# Mutating a nanobody against acylphosphatase

The target is acylphosphatase: MCRAHVTVRGRVQGVAFRYFTKEKANSLGVKGWVRNLPDGRVECELEGRVDAVKSLIDFLREGPRLAKVTGLDVEWLEYSGRYNDFRIVF

The starting binder is a nanobody: EVQLVESGGGLVQAGGSLRLFCAASGFTLNYDAMAWLRQAPGKRREWVALINLAGETLYADSVKDRFTISRDNAKNTVSLQMNSLKPEDTAIYFCARFKDDLIILWGQGTQVTVSS

Computed backbone of the complex, before any changes:
Amino acid sequence: MCRAHVTVRGRVQGVAFRYFTKEKANSLGVKGWVRNLPDGRVECELEGRVDAVKSLIDFLREGPRLAKVTGLDVEWLEYSGRYNDFRIVF
Amino acid sequence: EVQLVESGGGLVQAGGSLRLFCAASGFTLNYDAMAWLRQAPGKRREWVALINLAGETLYADSVKDRFTISRDNAKNTVSLQMNSLKPEDTAIYFCARFKDDLIILWGQGTQVTVSS
Repeated sequence: MCRAHVTVRGRVQGVAFRYFTKEKANSLGVKGWVRNLPDGRVECELEGRVDAVKSLIDFLREGPRLAKVTGLDVEWLEYSGRYNDFRIVF
Repeated sequence: EVQLVESGGGLVQAGGSLRLFCAASGFTLNYDAMAWLRQAPGKRREWVALINLAGETLYADSVKDRFTISRDNAKNTVSLQMNSLKPEDTAIYFCARFKDDLIILWGQGTQVTVSS
């Protein structure tokens, strides 16, 4: 079990990025949240099995076909155990 | 009153085609992303196609190159052209309105049945 804080740069807003992130997280059993930042980035926290969180990060690095991901930063954090689902937040 | 109404569903033989329509009232489609989703018997609802504010389109792999989503701003409608239909495409098809990457409005759905 692990937790990661991720920020995503590029053309990643207005392209359904958060929707597809949530769908992929649910399919992998990853919990946490995703949101748009005012500066155009996407920010998320991912918590779950190490292999599932790594798979979700790989998905985010590619992005959905409409997105153009230019960079991605990962900060690994201590597992918190406080997330029960994956949500889009504001 | 804000609503979405789907139409155009029906029974069709495998290999055939159908065109679904989604009429929007109470809002203008040209400011929102719109999508088609479907739910087959005993399965979870899955997304099929999306068209964003800029008119860019995205398709599920299972329907790519067979289905085409389009938007008619003059008629305030979104449509889904479905070609080369397979029995696996049998489902209730829903039109959905996105805001902030969330689905905020659903239609009632239209049944598509593809016979072998």

Every structure and binding outcome here is a computed prediction, not an experimental measurement. Numbering runs sequentially along each chain, without an antibody numbering scheme.

The binder's CDR3 lies against the target's Ala16 to Tyr19, Ile88 and Phe90. CDR2 reaches the target's Arg11, Phe20, Arg65 and Leu66, while framework Trp47 rests on target Tyr19 and Phe20. Each step mutates binder residues in the current lead, initially this design.

## Glu56 to tyrosine, Asp100 to tryptophan

We put tyrosine in place of Glu56 and tryptophan in place of Asp100. Glu56 forms a salt bridge with target Arg11 and touches target Leu66; Asp100 touches target Phe90 and hydrogen-bonds through its backbone to target Arg18. In the current lead, these mutations shift predicted binding unfavorably. No reliable pose emerges, perhaps because of the lost charges or added bulk.

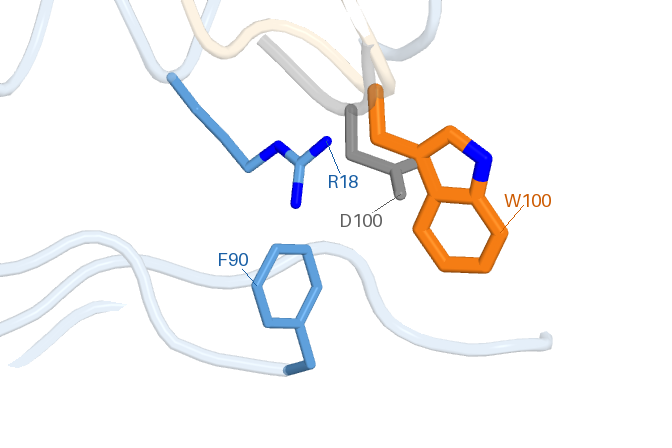
Tryptophan in place of Asp100 near target Arg18 and Phe90, with the old side chain gray, the new one orange and target residues blue. Here and below, any dashes link polar atoms that lie close in one sampled model; the description keeps to bonds found in a majority of the models.

## Asp101 to leucine, Leu102 to phenylalanine

Next come leucine in place of Asp101 and phenylalanine in place of Leu102. Asp101 nestles against target Ala16, Arg18 and Tyr19, hydrogen-bonds to the backbone of target Phe17 and Arg18, and pairs with that arginine's charge. Leu102 contacts target Ile88 and Phe90. Our model suggests the pair hinders recognition. Placement is uncertain, but leucine's side chain cannot reproduce the aspartate's polar bonds.

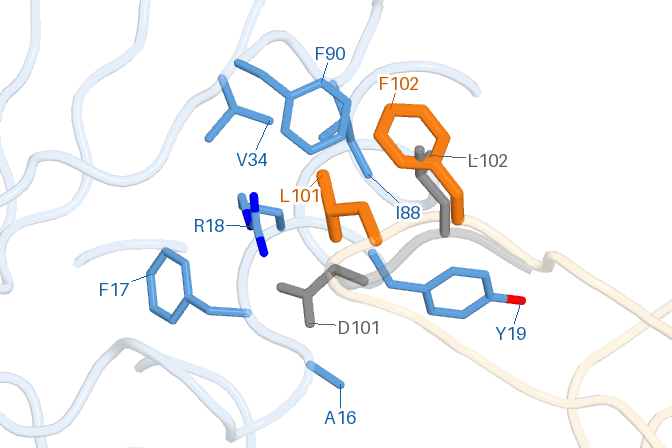
Leu101 and Phe102, laid onto the earlier pose, near target Ala16 to Tyr19, Ile88 and Phe90.

## Leu29 to glutamate, Glu56 to asparagine

Glutamate goes in place of Leu29, which has no steady target contact, and asparagine in place of Glu56, target Arg11's partner. Relative to the current lead, this makes a poorer predicted binder, without a dependable pose. Losing the salt bridge is a plausible cause, though the CDR1 mutation may contribute.

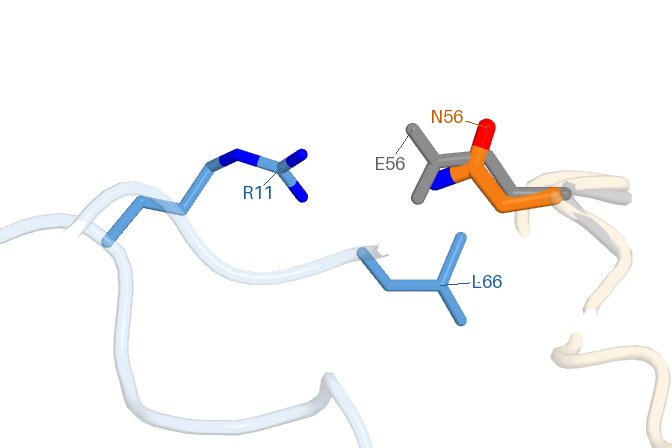
Asparagine in place of Glu56, laid onto the earlier pose, near target Arg11 and Leu66.

## Leu58 to alanine, Phe98 to methionine

We try alanine in place of Leu58, which touches target Phe20, Arg65 and Leu66, and methionine in place of Phe98, which touches target Tyr19. The variant behaves as an improved binder in the model and becomes the current lead. Ala58 keeps only target Leu66, and Met98 stays on target Tyr19. The contacts don't explain the gain, although a smaller or more flexible side chain might ease the fit.

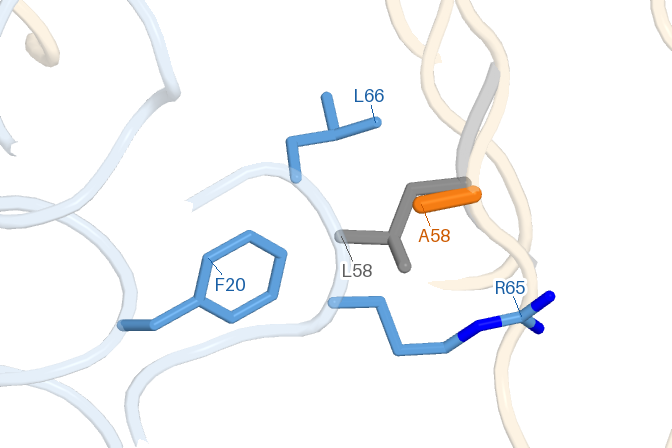
Alanine in place of Leu58, with target Phe20, Arg65 and Leu66.

## Asp100 to asparagine, Leu102 to glycine

Asparagine in place of Asp100 and glycine in place of Leu102 alter neighbors of target Phe90. They shift predicted binding very unfavorably, leaving no trustworthy pose. Glycine removes the side chain covering target Ile88 and may loosen the loop, while asparagine removes a charge.

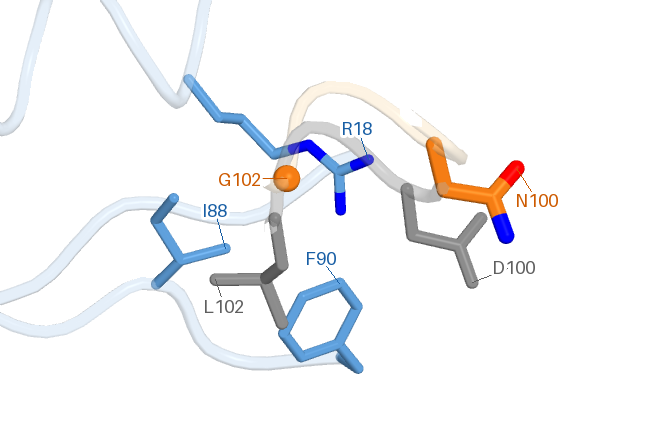
Asn100 and Gly102 with target Arg18, Ile88 and Phe90.

## Asn52 to aspartate, Asp100 to asparagine

Here aspartate goes in place of Asn52, which grazes target Gly14 and Leu66, with asparagine again in place of Asp100, beside target Phe90. Our model suggests this greatly hinders recognition, and the pose is unresolved. A charge beside nonpolar target surface could be costly, but asparagine at 100 is common to both recent losses.

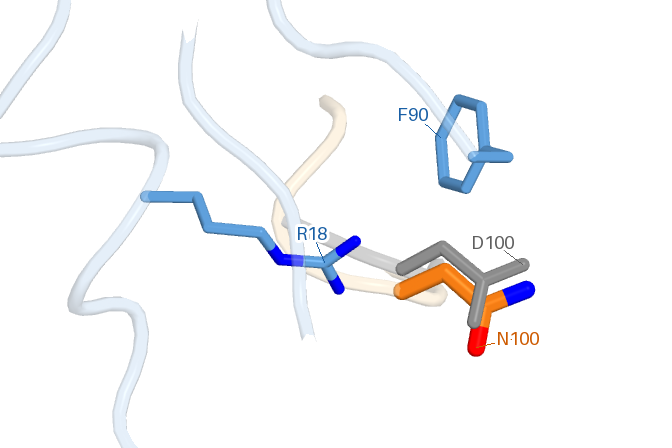
Asparagine in place of Asp100, with target Arg18 and Phe90.

## Asp101 to leucine, Ile103 to asparagine

We combine leucine in place of Asp101, target Arg18's partner, with asparagine in place of Ile103, which rests on target Tyr19. This makes a much poorer predicted binder that cannot be placed reliably. Both polar bonding and hydrophobic contact probably suffer.

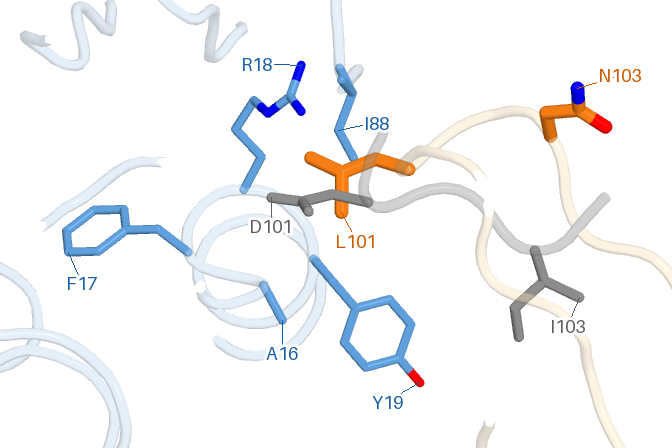
Leu101 and Asn103, laid onto the earlier pose, near target Ala16 to Tyr19 and Ile88.

## Tyr59 to lysine, Asp101 to asparagine

Lysine goes in place of Tyr59, which brushes target Arg65, and asparagine in place of Asp101, bonded to the target backbone and Arg18. The variant behaves as a severely compromised binder in the model, with no settled pose. Asparagine keeps aspartate's size without its charge, and lysine may repel target Arg65.

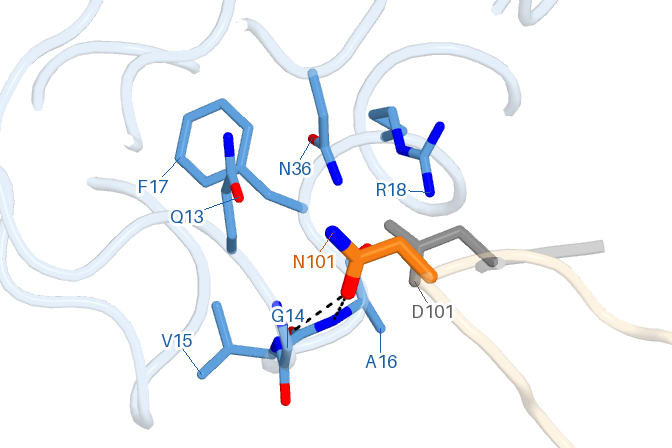
Asparagine in place of Asp101, with target Gln13 to Arg18 and Asn36.

## Tyr59 to phenylalanine, Ile103 to phenylalanine

We put phenylalanine in place of both Tyr59, near target Arg65, and Ile103, on target Tyr19. Predicted binding shifts favorably, and this becomes the current lead. Phe59's backbone hydrogen-bonds to target Arg65, and binder Lys64 no longer sits close to that like charge. Phe103 keeps target Tyr19, where a ring may pack better, though neither mutation is tested alone.

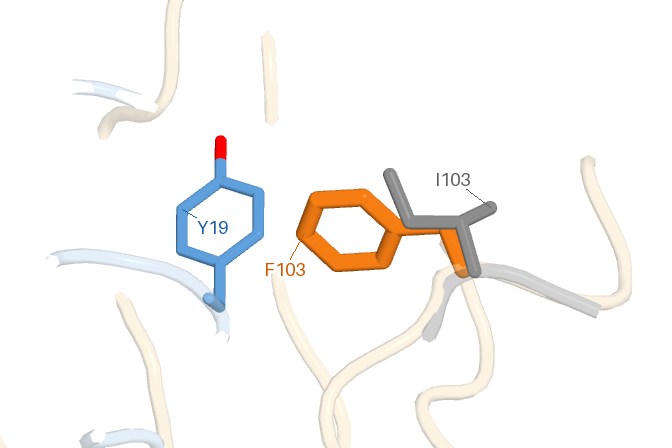
Phenylalanine in place of Ile103, with target Tyr19.

## Leu50 to valine, Leu102 to isoleucine

Valine goes in place of Leu50, which skims target Ala16 and Leu66, and isoleucine in place of Leu102, on target Ile88 and Phe90. Our model suggests these strongly hinder recognition, and it finds no convincing pose. Both replacements stay hydrophobic but branch nearer the backbone, so shape may matter.

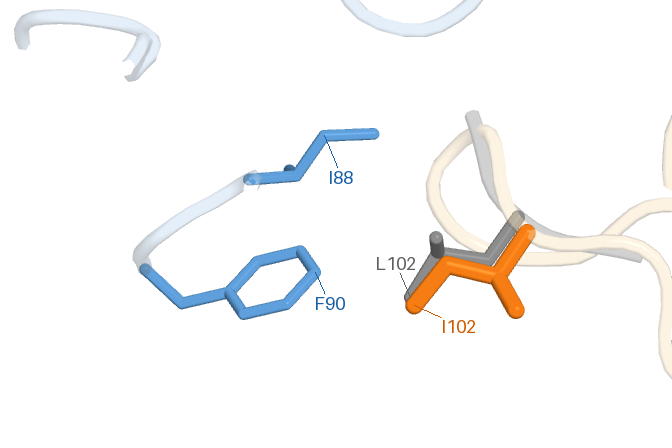
Isoleucine in place of Leu102, with target Ile88 and Phe90.

## Asp100 to alanine, Asp101 to glutamate

We try alanine in place of Asp100, beside target Phe90, and glutamate in place of Asp101, bonded to target Phe17 and Arg18. This makes a far poorer predicted binder, of uncertain placement. Glutamate keeps the charge but may overshoot the backbone site; alanine's share is unknown.

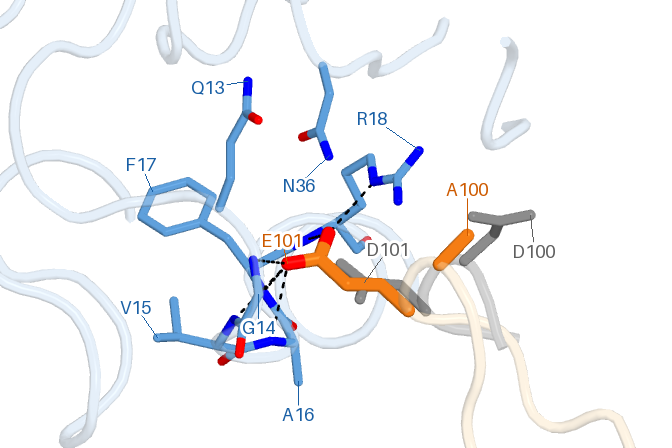
Ala100 and Glu101 with target Gln13 to Arg18 and Asn36.

## Asn52 to glycine, Leu102 to serine

Glycine goes in place of Asn52, now against target Leu66, and serine in place of Leu102, against target Ile88 and Phe90. The variant behaves as a badly compromised binder in the model, lacking a reliable pose. Small replacements probably leave both hydrophobic patches uncovered.

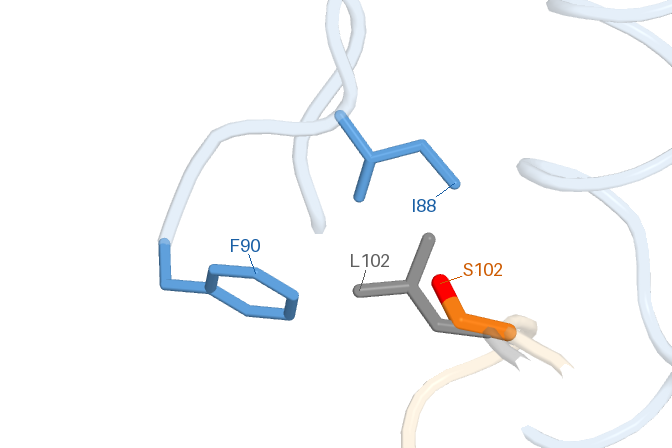
Serine in place of Leu102, with target Ile88 and Phe90.

## Glu56 to phenylalanine, Phe103 to valine

Phenylalanine in place of Glu56 changes target Arg11's partner, and valine in place of Phe103 changes target Tyr19's. Predicted binding shifts sharply for the worse, and no pose is credible. The salt bridge becomes impossible, and valine may be too short for the tyrosine.

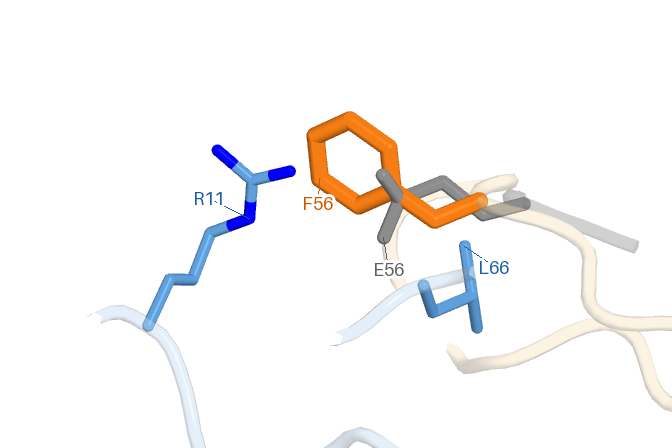
Phenylalanine in place of Glu56, with target Arg11 and Leu66.

## Phe59 to glycine, Leu102 to tryptophan

We put glycine in place of Phe59, whose backbone bonds to target Arg65, and tryptophan in place of Leu102, on target Ile88 and Phe90. Our model suggests recognition is greatly hindered, and placement is unclear. Glycine may destabilize CDR2, or tryptophan may crowd the patch.

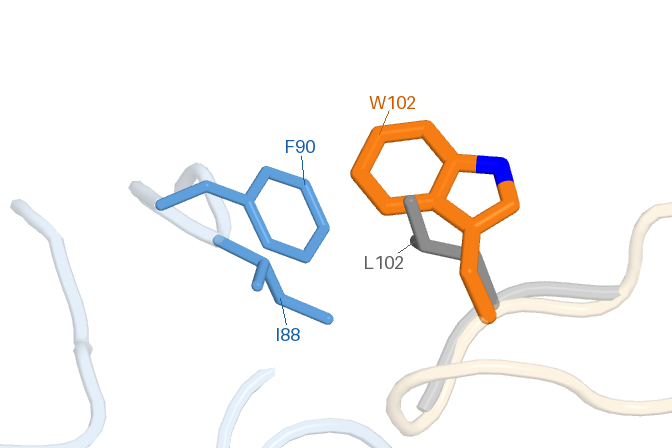
Tryptophan in place of Leu102, with target Ile88 and Phe90.

## Glu56 to aspartate, Phe103 to methionine

Aspartate goes in place of Glu56, paired with target Arg11, and methionine in place of Phe103, on target Tyr19. This makes a poorer predicted binder. Met103 keeps its contact, but Asp56 loses the salt bridge and only grazes target Leu66, against which binder Asn52 no longer packs. Reach apparently matters as well as charge.

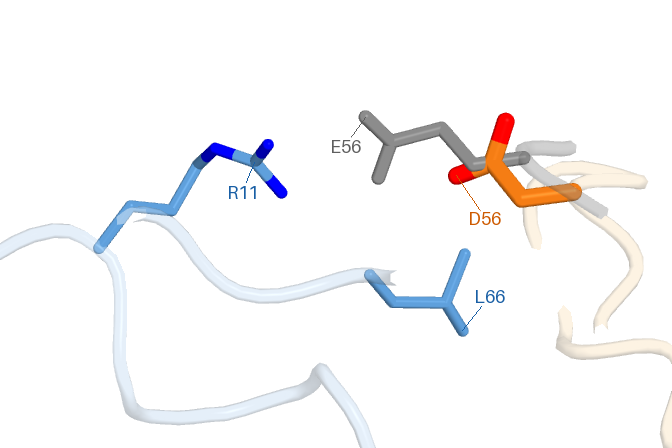
Aspartate in place of Glu56, with target Arg11 and Leu66.

## Asn52 to leucine, Phe59 to tyrosine

We try leucine in place of Asn52, on target Leu66, and tyrosine in place of Phe59, bonded to target Arg65. The variant behaves as an improved binder in the model and becomes the current lead. Leu52 spans target Val15 and Leu66, and binder Glu56 regains contact with target Leu66. The restored Tyr59 only brushes target Arg65, so better hydrophobic packing seems the likelier explanation.

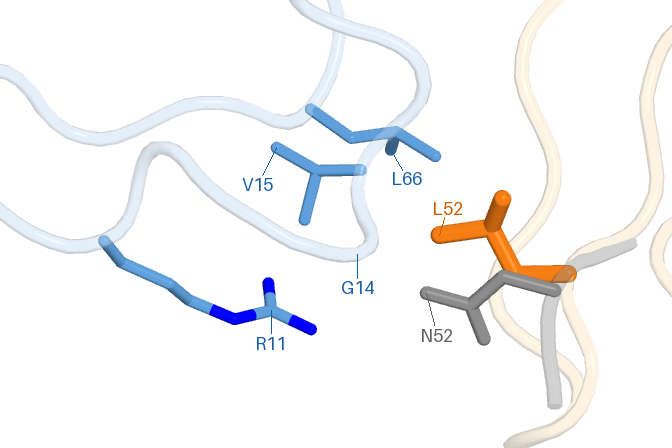
Leucine in place of Asn52, with target Arg11, Gly14, Val15 and Leu66.

## Leu52 to tyrosine, Thr57 to tryptophan

Tyrosine goes in place of Leu52, on target Val15 and Leu66, and tryptophan in place of Thr57, which skims target Leu66. Predicted binding shifts unfavorably. Tyr52 keeps leucine's contacts, adds target Gly14 and hydrogen-bonds to target Ala16's backbone. Trp57 still only skims, and binder Trp47 loses contact with target Arg65. The extra bulk may disturb the wider fit despite the added contacts.

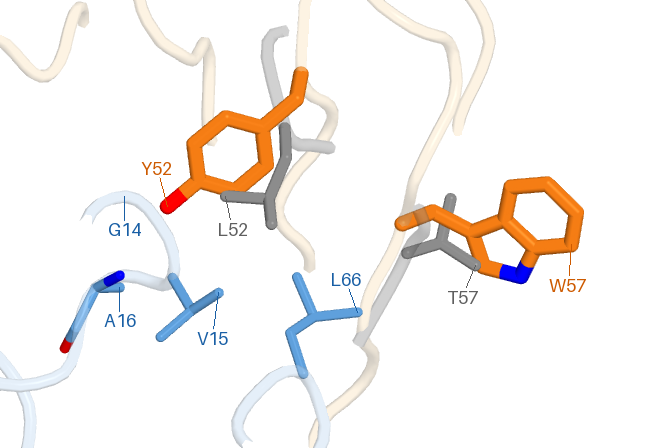
Tyr52 and Trp57 with target Gly14, Val15, Ala16 and Leu66.

## Leu52 to isoleucine, Leu102 to asparagine

We put isoleucine in place of Leu52, on target Val15 and Leu66, and asparagine in place of Leu102, on target Ile88 and Phe90. Our model suggests this hinders recognition. Ile52 keeps only target Leu66, while Asn102 merely grazes target Lys22, Ile88 and Phe90. Thinner packing at either site could be responsible.

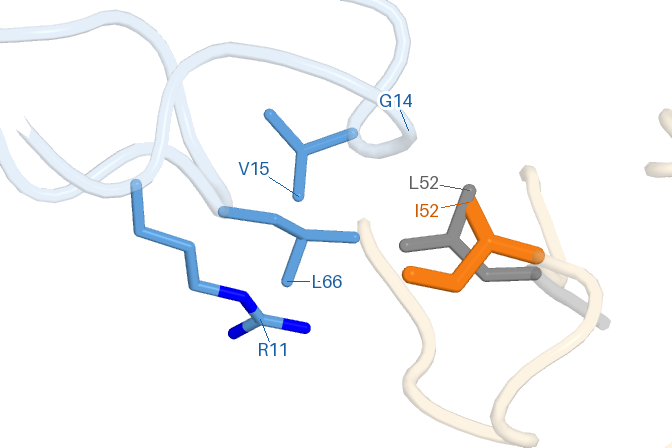
Isoleucine in place of Leu52, with target Arg11, Gly14, Val15 and Leu66.

## Asp100 to proline, Asp101 to leucine

Proline goes in place of Asp100, beside target Phe90, and leucine in place of Asp101, bonded to target Phe17 and Arg18. This makes a much poorer predicted binder, with no dependable pose. Leucine again forfeits the polar bonds, and proline may distort the loop.

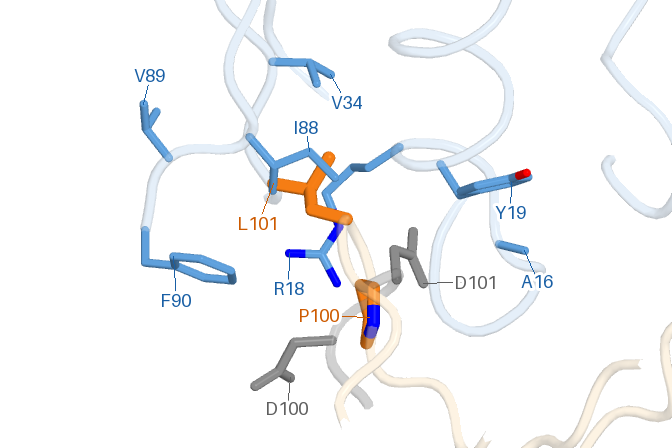
Pro100 and Leu101, laid onto the earlier pose, near target Ala16, Arg18, Tyr19, Ile88 and Phe90.

## The resulting design

The best design overall is: EVQLVESGGGLVQAGGSLRLFCAASGFTLNYDAMAWLRQAPGKRREWVALILLAGETAYADSVKDRFTISRDNAKNTVSLQMNSLKPEDTAIYFCARMKDDLFILWGQGTQVTVSS

It differs from the start by Leu52, Ala58, Met98 and Phe103. Its predicted binding is far better, though the modelled interface is only moderately confident.

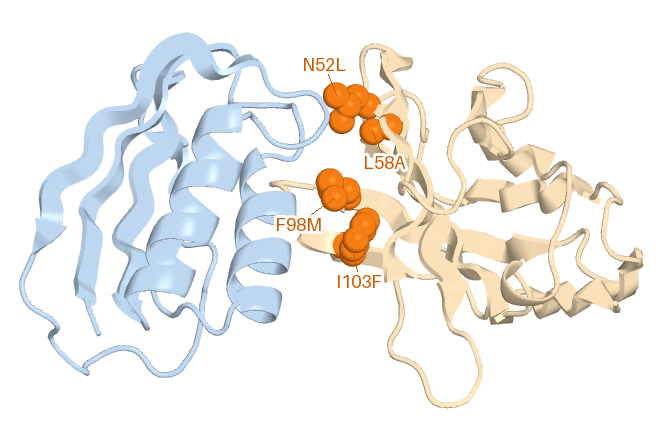
The whole final complex, with the target pale blue, the binder pale orange and side chains that differ from the start as orange spheres.

## What this target wants

The predictions favor acidic side chains of the right length: Asp101 for the target's Phe17 and Arg18 backbone and Arg18 charge, and Glu56 for target Arg11. Framework Asp61 also pairs with target Arg65.

Around these, they favor fitted hydrophobic contacts: Leu52 on target Val15 and Leu66, a small Ala58 beside target Leu66, Met98 and Phe103 on target Tyr19, and Leu102 on target Ile88 and Phe90. Binder Trp47 and Leu50 cover target Phe20.

Because mutations came in pairs, individual preferences remain inferences. Still, every variant altering binder Glu56, Asp100, Asp101 or Leu102 fares worse in the model. The predictions favor keeping those residues, and avoiding lost charges, altered reach, and bulky or polar substitutes for well-fitted leucines.